Biochemist: A methionine on one of the target's helices lies under all three of this nanobody's binding loops. The target is an ABM domain-containing protein from Alphaproteobacteria.

Its sequence is: MDDQTLEIVTFKTVSDASPDAVLVAGQGILPWLHAQPGFLSRHLGQAEDGQWVDCVRWETKADAFAAADAIMSAPGAAAFMGVIEPGSVVMRHYHVTLAA

The starting nanobody is: QVQLVESGGGLVQAGGSLRLSCAASGSISSSAMMGWYRQAPGKQRELVATIFPSGGTEYADSVKGRFTISRDNAKNTVYLQMNSLKPEDTAVYYCRHLAWTRTTLEDYWGQGTQVTVSS

Here is the predicted structure of the unmutated complex.
Amino acid sequence: MDDQTLEIVTFKTVSDASPDAVLVAGQGILPWLHAQPGFLSRHLGQAEDGQWVDCVRWETKADAFAAADAIMSAPGAAAFMGVIEPGSVVMRHYHVTLAA
Amino acid sequence: QVQLVESGGGLVQAGGSLRLSCAASGSISSSAMMGWYRQAPGKQRELVATIFPSGGTEYADSVKGRFTISRDNAKNTVYLQMNSLKPEDTAVYYCRHLAWTRTTLEDYWGQGTQVTVSS
Repeated sequence: MDDQTLEIVTFKTVSDASPDAVLVAGQGILPWLHAQPGFLSRHLGQAEDGQWVDCVRWETKADAFAAADAIMSAPGAAAFMGVIEPGSVVMRHYHVTLAA
Repeated sequence: QVQLVESGGGLVQAGGSLRLSCAASGSISSSAMMGWYRQAPGKQRELVATIFPSGGTEYADSVKGRFTISRDNAKNTVYLQMNSLKPEDTAVYYCRHLAWTRTTLEDYWGQGTQVTVSS
């Protein structure tokens, strides 16, 4: 797939959010994500220093951008955004050149 | 850039009503989640009401049935109608604009408007 896109979002959580709360909130938007055109896979993980990464692969960059435009109305979005420290969010999109 | 200005606060007797307005002076993302929050002295800021881009709404249990969030797209304004006010509703009320972009989660807050409910 020439246009596959890897969407990498890093973030920190609000001070009272446990890792389990973040996992539950992250799972809450998964049914919506599965329904989005071009969704391929998602990996949500946490580093030793507590930073989170949400890694989503899309068929195209346009698919990733369309999902970003729609996510604030997704079921579970308010809960997921509620555990994220907004000023901590960095999102980047990478063209996938090698997948194994 | 979005700048948010709240208005409509003031002193009101218990049982009374107020309508807060949040006027945006810049571009509001059509994909933004808009909300009202409040902070009483010595307490943490808490979510009161949310209106989603879809038009759906959610409320804190403590205000459900008494408060209504709405928006007027023509006026670029979000409202909070507050009925059956109680002394425990006394707080500074803040408007929030939260939007997922292609690079970050944009978060804008207003400066707040004071609501005081006397017994």

How do they meet?

Structural biologist: Every structure and outcome here is computed, so treat them as plausible but untested. Numbering is sequential along each chain, with no antibody scheme. That methionine is the target's Met72. CDR1 and CDR2 sit against the helical region around it, while CDR3 reaches on to a target strand at Met91. Each trial is compared with the reference, the best design so far.

Biochemist: How does Leu98Phe, in CDR3, change predicted binding?

Structural biologist: It is predicted to erode binding. Leucine rests on the target's Met72 and Pro86. The ring keeps Met72 but trades Pro86 for Met81, and the binder's Ser31 loses its hydrogen bond to the target's Asp69 backbone. The extra bulk may shift the fit.

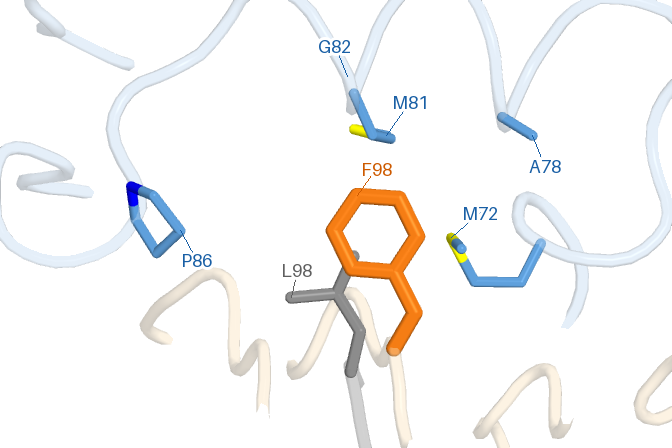
Leu98Phe near the target's Met72, Met81 and Pro86, with the old side chain gray, the new one orange and target residues blue. Dashes in these pictures mark polar contacts in a single prediction; some don't hold up in repeat predictions, and the text doesn't count them.

Biochemist: Would Met33Phe in CDR1, with Thr104Ser in CDR3, be preferred over the reference?

Structural biologist: No, the reference is expected to bind better. Phenylalanine covers the target's Met72 and Ala78 as methionine does, but serine lacks threonine's hydrogen bond to the target's Val89 backbone. The binder's Ser31 loses its bond too. Either swap could be responsible.

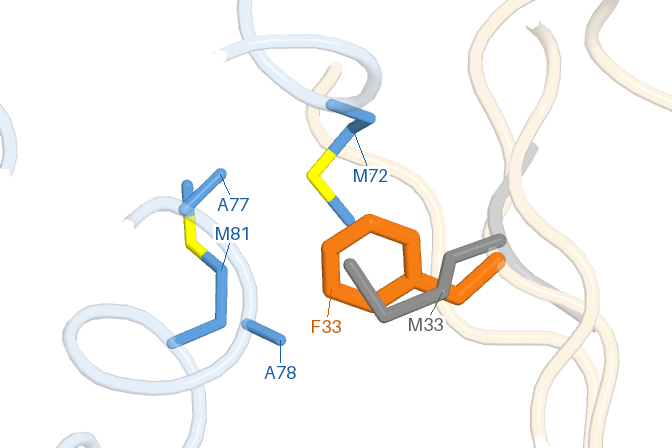
Met33Phe beside the target's Met72, Ala77, Ala78 and Met81.

Biochemist: Would Ser31Trp, with Pro53Ser in CDR2, be expected to raise or lower binding?

Structural biologist: Lower it, most likely. Tryptophan still touches the target's Asp69 but makes no hydrogen bond to its backbone. Ser53 gives up proline's contact with the target's Met72 for a hydrogen bond to Ser73, which apparently does not offset the losses.

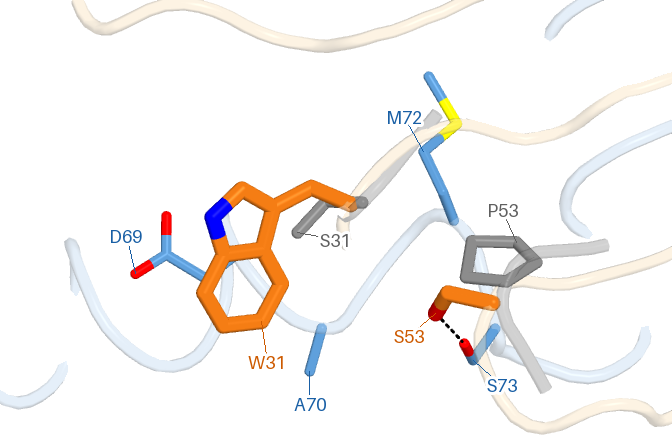
Ser31Trp and Pro53Ser with the target's Asp69, Met72 and Ser73.

Biochemist: What is the effect of Ser54Gly with Thr104Val?

Structural biologist: Negative, and strongly so in the prediction. Gly54 loses a backbone hydrogen bond to the target's Ser73. Valine has threonine's shape without the hydroxyl, and the bond to the target's Val89 disappears. So do the binder's Ser31 bond and the backbone pairing of its Thr103 with the target's Met91.

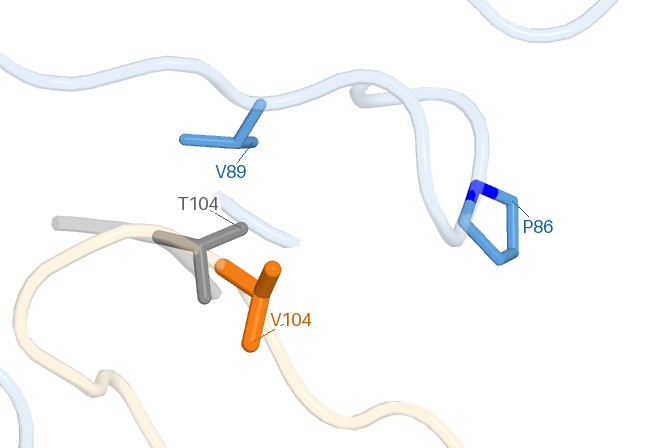
Thr104Val near the target's Pro86 and Val89.

Biochemist: What does Arg102Ser, in CDR3, do to modelled binding?

Structural biologist: It sharply erodes predicted binding. Arginine lies against the target's Phe65 and forms a salt bridge with Asp69. Serine, short and uncharged, does neither. The neighboring backbone bond to the target's Met91 also goes, suggesting that arginine helps anchor the loop.

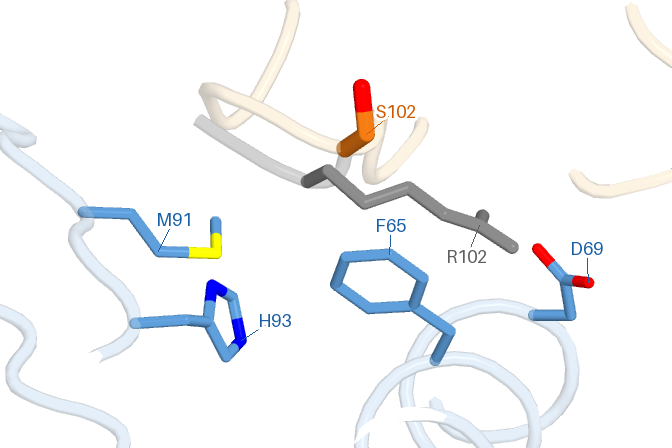
Arg102Ser with the target's Phe65, Asp69 and His93.

Biochemist: Is Arg102Lys with Thr103Val preferable to the reference?

Structural biologist: No, neither is predicted to bind better. Lysine keeps both the contact with the target's Phe65 and the salt bridge, so a long, positive side chain seems to be what counts. Val103 preserves the backbone bond to the target's Met91. The reference stays.

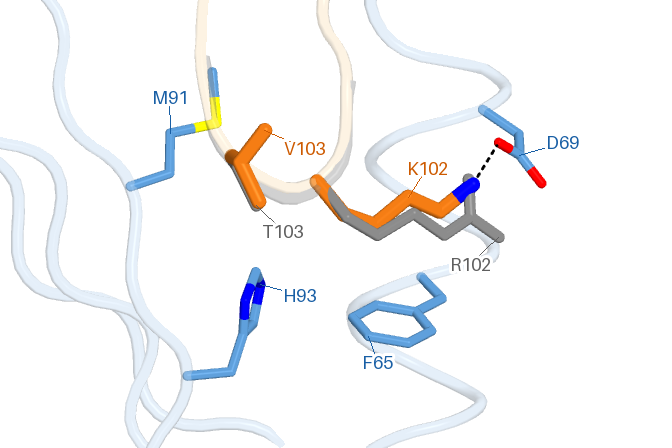
Arg102Lys and Thr103Val beside the target's Phe65, Asp69 and Met91.

Biochemist: Is Met33Arg with Trp100Leu predicted to raise or lower binding?

Structural biologist: Neither; it would likely stay about the same, so neither swap is kept. In CDR3, tryptophan spreads across the target's Val9, Ala68, Ile71, Met72, Met81, Val89 and Met91. Leucine reaches only Ala68, Ile71 and Met91. Arg33 leaves the target's Ala78 but adds a hydrogen bond to the Met72 backbone. Either that compensates, or the big ring is dispensable.

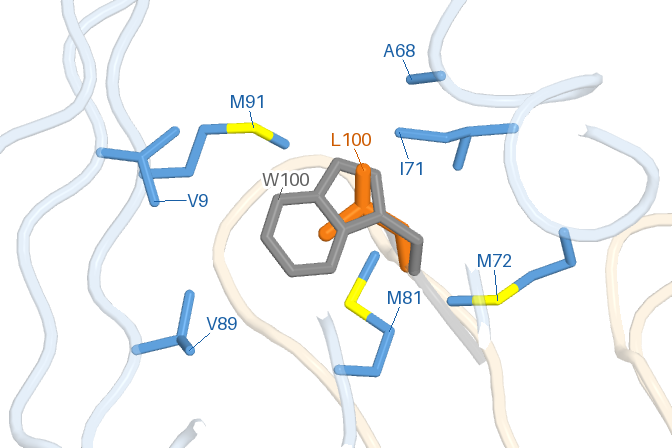
Trp100Leu among the target's Ala68, Ile71, Met72, Met81 and Met91.

Biochemist: And the effect of Leu98Ser?

Structural biologist: Negative, as modelled. Serine leaves the target's Pro86 and only grazes Met72. New contacts appear elsewhere, but the binder's Ser31 bond goes. Since phenylalanine also fares worse, this spot seems to suit a medium-sized hydrophobic side chain.

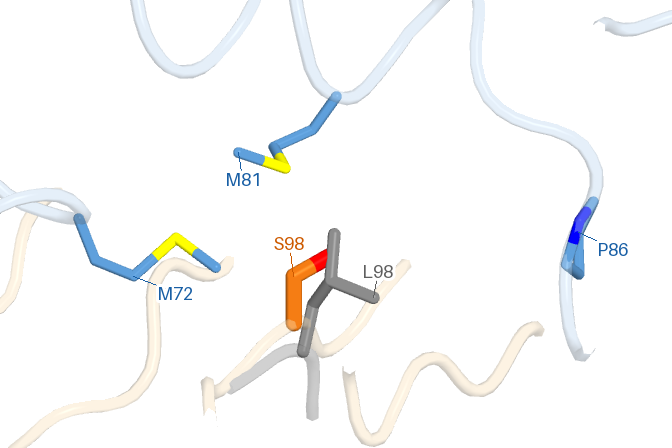
Leu98Ser near the target's Met72, Met81 and Pro86.

Biochemist: How does Ser31Asn, with Gly56Arg in CDR2, change computed binding?

Structural biologist: It boosts predicted binding, and this becomes the reference. Asparagine hydrogen-bonds to the target's Ala68 backbone instead of Asp69's, and touches both Asp69 and Met72. Where glycine has no lasting contact, arginine reaches the target's Ser73 backbone. Both plausibly help, but their shares cannot be separated.

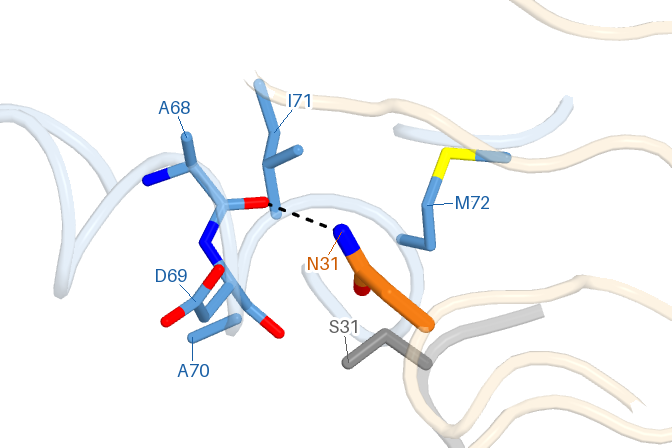
Ser31Asn against the target's Ala68, Asp69 and Met72.

Biochemist: Would Asn31Trp with Thr104Val be preferred over that?

Structural biologist: No, the reference is expected to bind far better. The variant has no reliable binding arrangement, so its contacts cannot be read. The swaps remove polar groups that bond to the target's Ala68 and Val89 backbones, which may explain it.

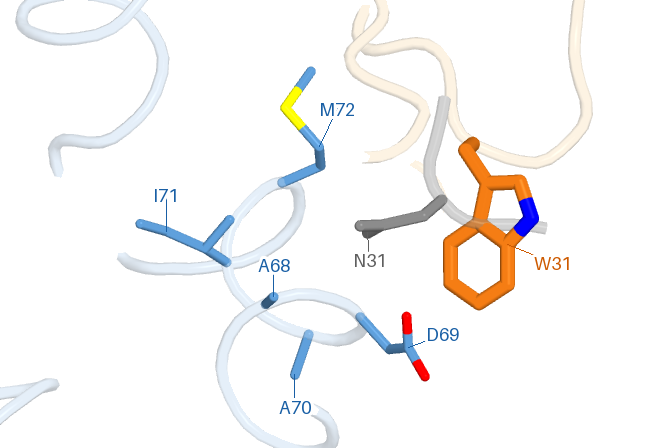
Asn31Trp near the target's Ala68, Asp69 and Met72.

Biochemist: Would Thr103Glu be expected to raise or lower binding?

Structural biologist: Neither, most likely, and threonine stays. The bond to the target's Met91 persists. It runs backbone to backbone, which probably explains why even a new charge makes little difference.

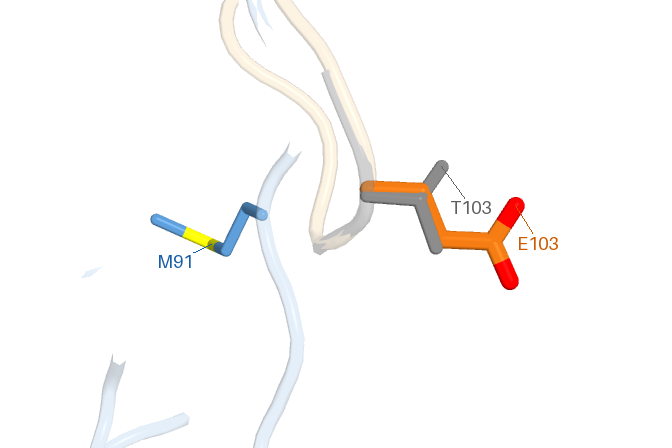
Thr103Glu beside the target's Met91.

Biochemist: What is the verdict on Phe52Ser in CDR2 with Leu105Arg in CDR3?

Structural biologist: Negative, by a wide predicted margin. Leu105 sits on the target's Met81, Ile84, Pro86 and Val89, a greasy patch ill suited to a charge, and arginine retains only Val89. Ser52 keeps the target's Ser73 but loses Ala78. The binder's Asn31 loses its contacts as well.

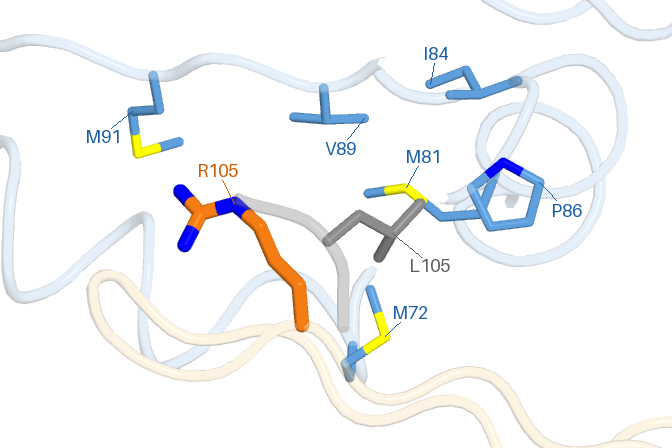
Leu105Arg with the target's Met81, Ile84, Pro86 and Val89.

Biochemist: What do Thr101Ala and Leu105Met do to predicted binding?

Structural biologist: They greatly erode it in the model. Position 101 only brushes the target's Met91 either way. Met105 keeps the target's Met81 and Val89 but loses Ile84 and Pro86, and the binder's Asn31 loses its hydrogen bond. Leucine's branched shape may matter, though alanine could also affect the loop.

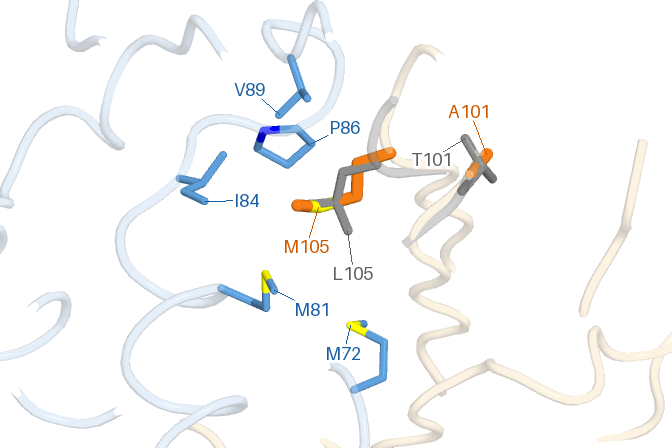
Leu105Met and Thr101Ala, with the target's Met81, Ile84, Pro86 and Val89.

Biochemist: Would Ser54Asn be preferred over the reference?

Structural biologist: Yes, it is predicted to bind better, and it becomes the reference. The backbone hydrogen bond to the target's Ser73 remains, and asparagine also nestles against that residue. As this swap comes alone, the gain is its own, probably through that added contact.

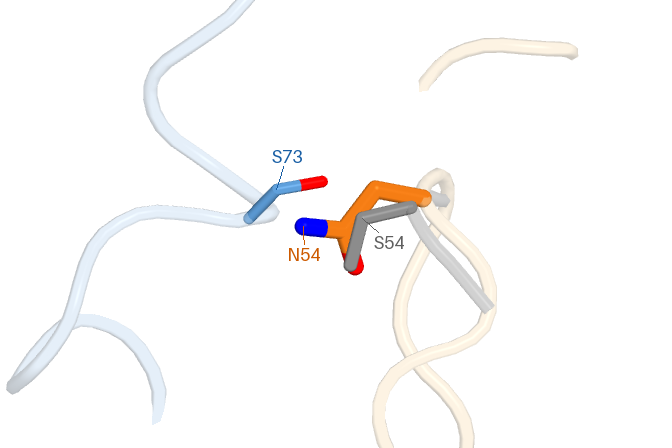
Ser54Asn beside the target's Ser73.

Biochemist: Is Thr103Lys with Leu105Val predicted to raise or lower binding?

Structural biologist: Lower it considerably, most likely. The shorter valine loses the target's Met81 and Pro86, keeping Val89. Binder positions 103 and 104 lose their hydrogen bonds to the target's Met91 and Val89, as though this stretch of CDR3 loosens.

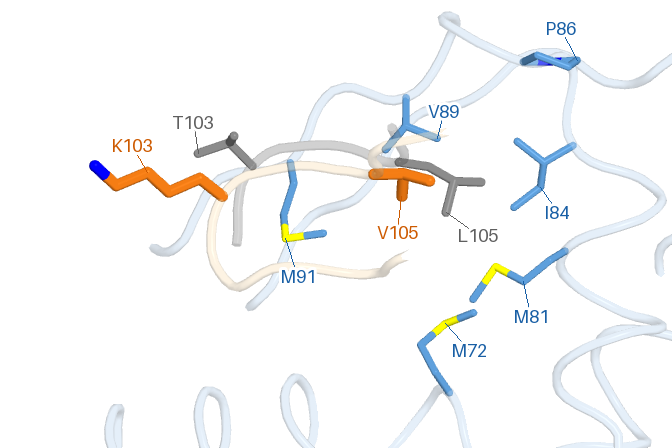
Leu105Val and Thr103Lys near the target's Met81, Pro86, Val89 and Met91.

Biochemist: What about Phe52Tyr with Leu105Pro?

Structural biologist: Negative, heavily so by prediction. Tyrosine adds contact with the target's Met72 and a hydrogen bond to the Ala78 backbone. But proline holds only the target's Val89, and the binder's Asn31 loses its bond. Any benefit from tyrosine may be masked.

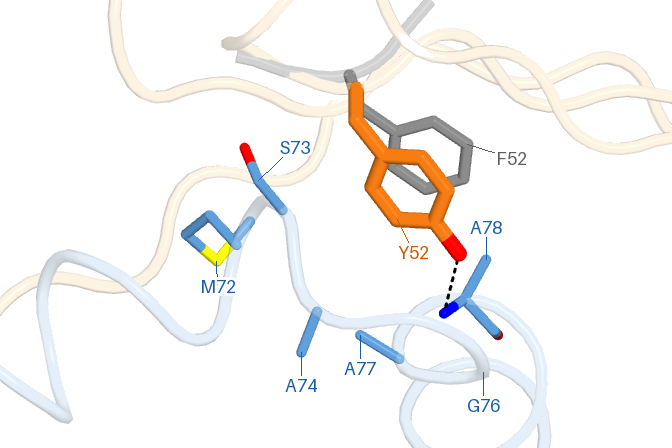
Phe52Tyr with the target's Met72, Ser73 and Ala78.

Biochemist: How is Glu58Asp in CDR2, with Trp100Leu, expected to change binding?

Structural biologist: It boosts modelled binding, and both swaps enter the reference. Glu58 merely skims the target's Ala78, and aspartate has no stable contact. Leu100 covers less than tryptophan, touching the target's Ala68, Met72 and Met91, while the binder's Leu105 gains Met72. The binder's Arg56 loses a bond to the target's Ala74 backbone. These contacts do not readily explain the gain, and neither swap is tested alone.

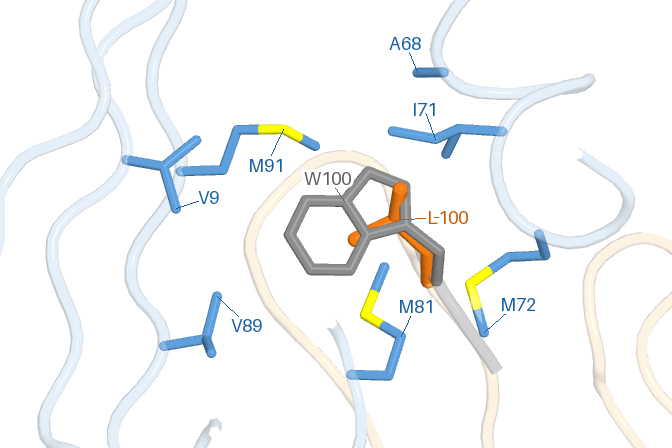
Trp100Leu with the target's Ala68, Met72 and Met91.

Biochemist: Would Thr103Arg with Leu105Ser be preferred?

Structural biologist: No, the reference is predicted to bind much better. Arg103 keeps the backbone bond to the target's Met91, but the small, polar Ser105 loses the target's Met72, Met81 and Pro86. The binder's Asn31 and Leu100 both let go of the target's Ala68. Losing leucine is the likelier cause.

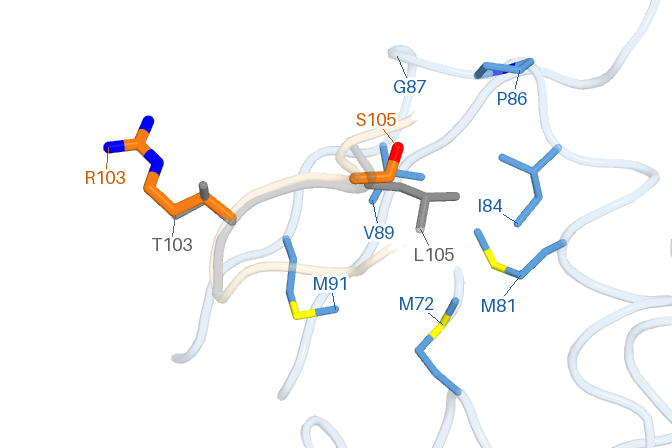
Leu105Ser and Thr103Arg near the target's Met72, Met81, Pro86 and Met91.

Biochemist: Which design is best overall?

Structural biologist: The one carrying Ser31Asn, Ser54Asn, Gly56Arg, Glu58Asp and Trp100Leu. It is predicted to bind far better than the start, with a confidently modelled interface.

Its sequence is: QVQLVESGGGLVQAGGSLRLSCAASGSISSNAMMGWYRQAPGKQRELVATIFPNGRTDYADSVKGRFTISRDNAKNTVYLQMNSLKPEDTAVYYCRHLALTRTTLEDYWGQGTQVTVSS

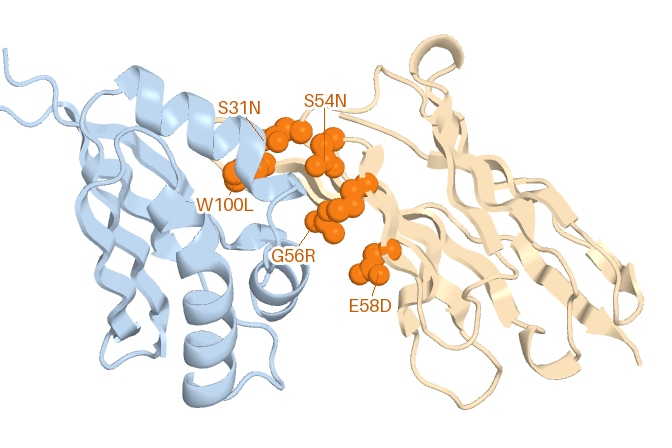
The final complex, with the target pale blue, the binder pale orange and side chains that differ from the start as orange spheres.

Biochemist: So what does this target want from a binder?

Structural biologist: The predictions favor hydrophobic cover over the target's Met72, Met81, Pro86 and Val89. On the binder, that means leucine at 98 and especially at 105, where every replacement accompanies a large drop, though always alongside another swap. At 100, leucine is enough.

Around that core, they favor arginine or lysine at 102 for the target's Phe65 and Asp69, and Thr104 for its Val89 backbone. Asn31, Asn54 and Arg56 supply hydrogen bonds to the target's Ala68 and Ser73. Position 103 works through its backbone and tolerates some variety.

They argue against a short, uncharged residue at 102, a ring or serine at 98 and, on evidence from paired swaps, tryptophan at 31, valine at 104 or giving up Leu105.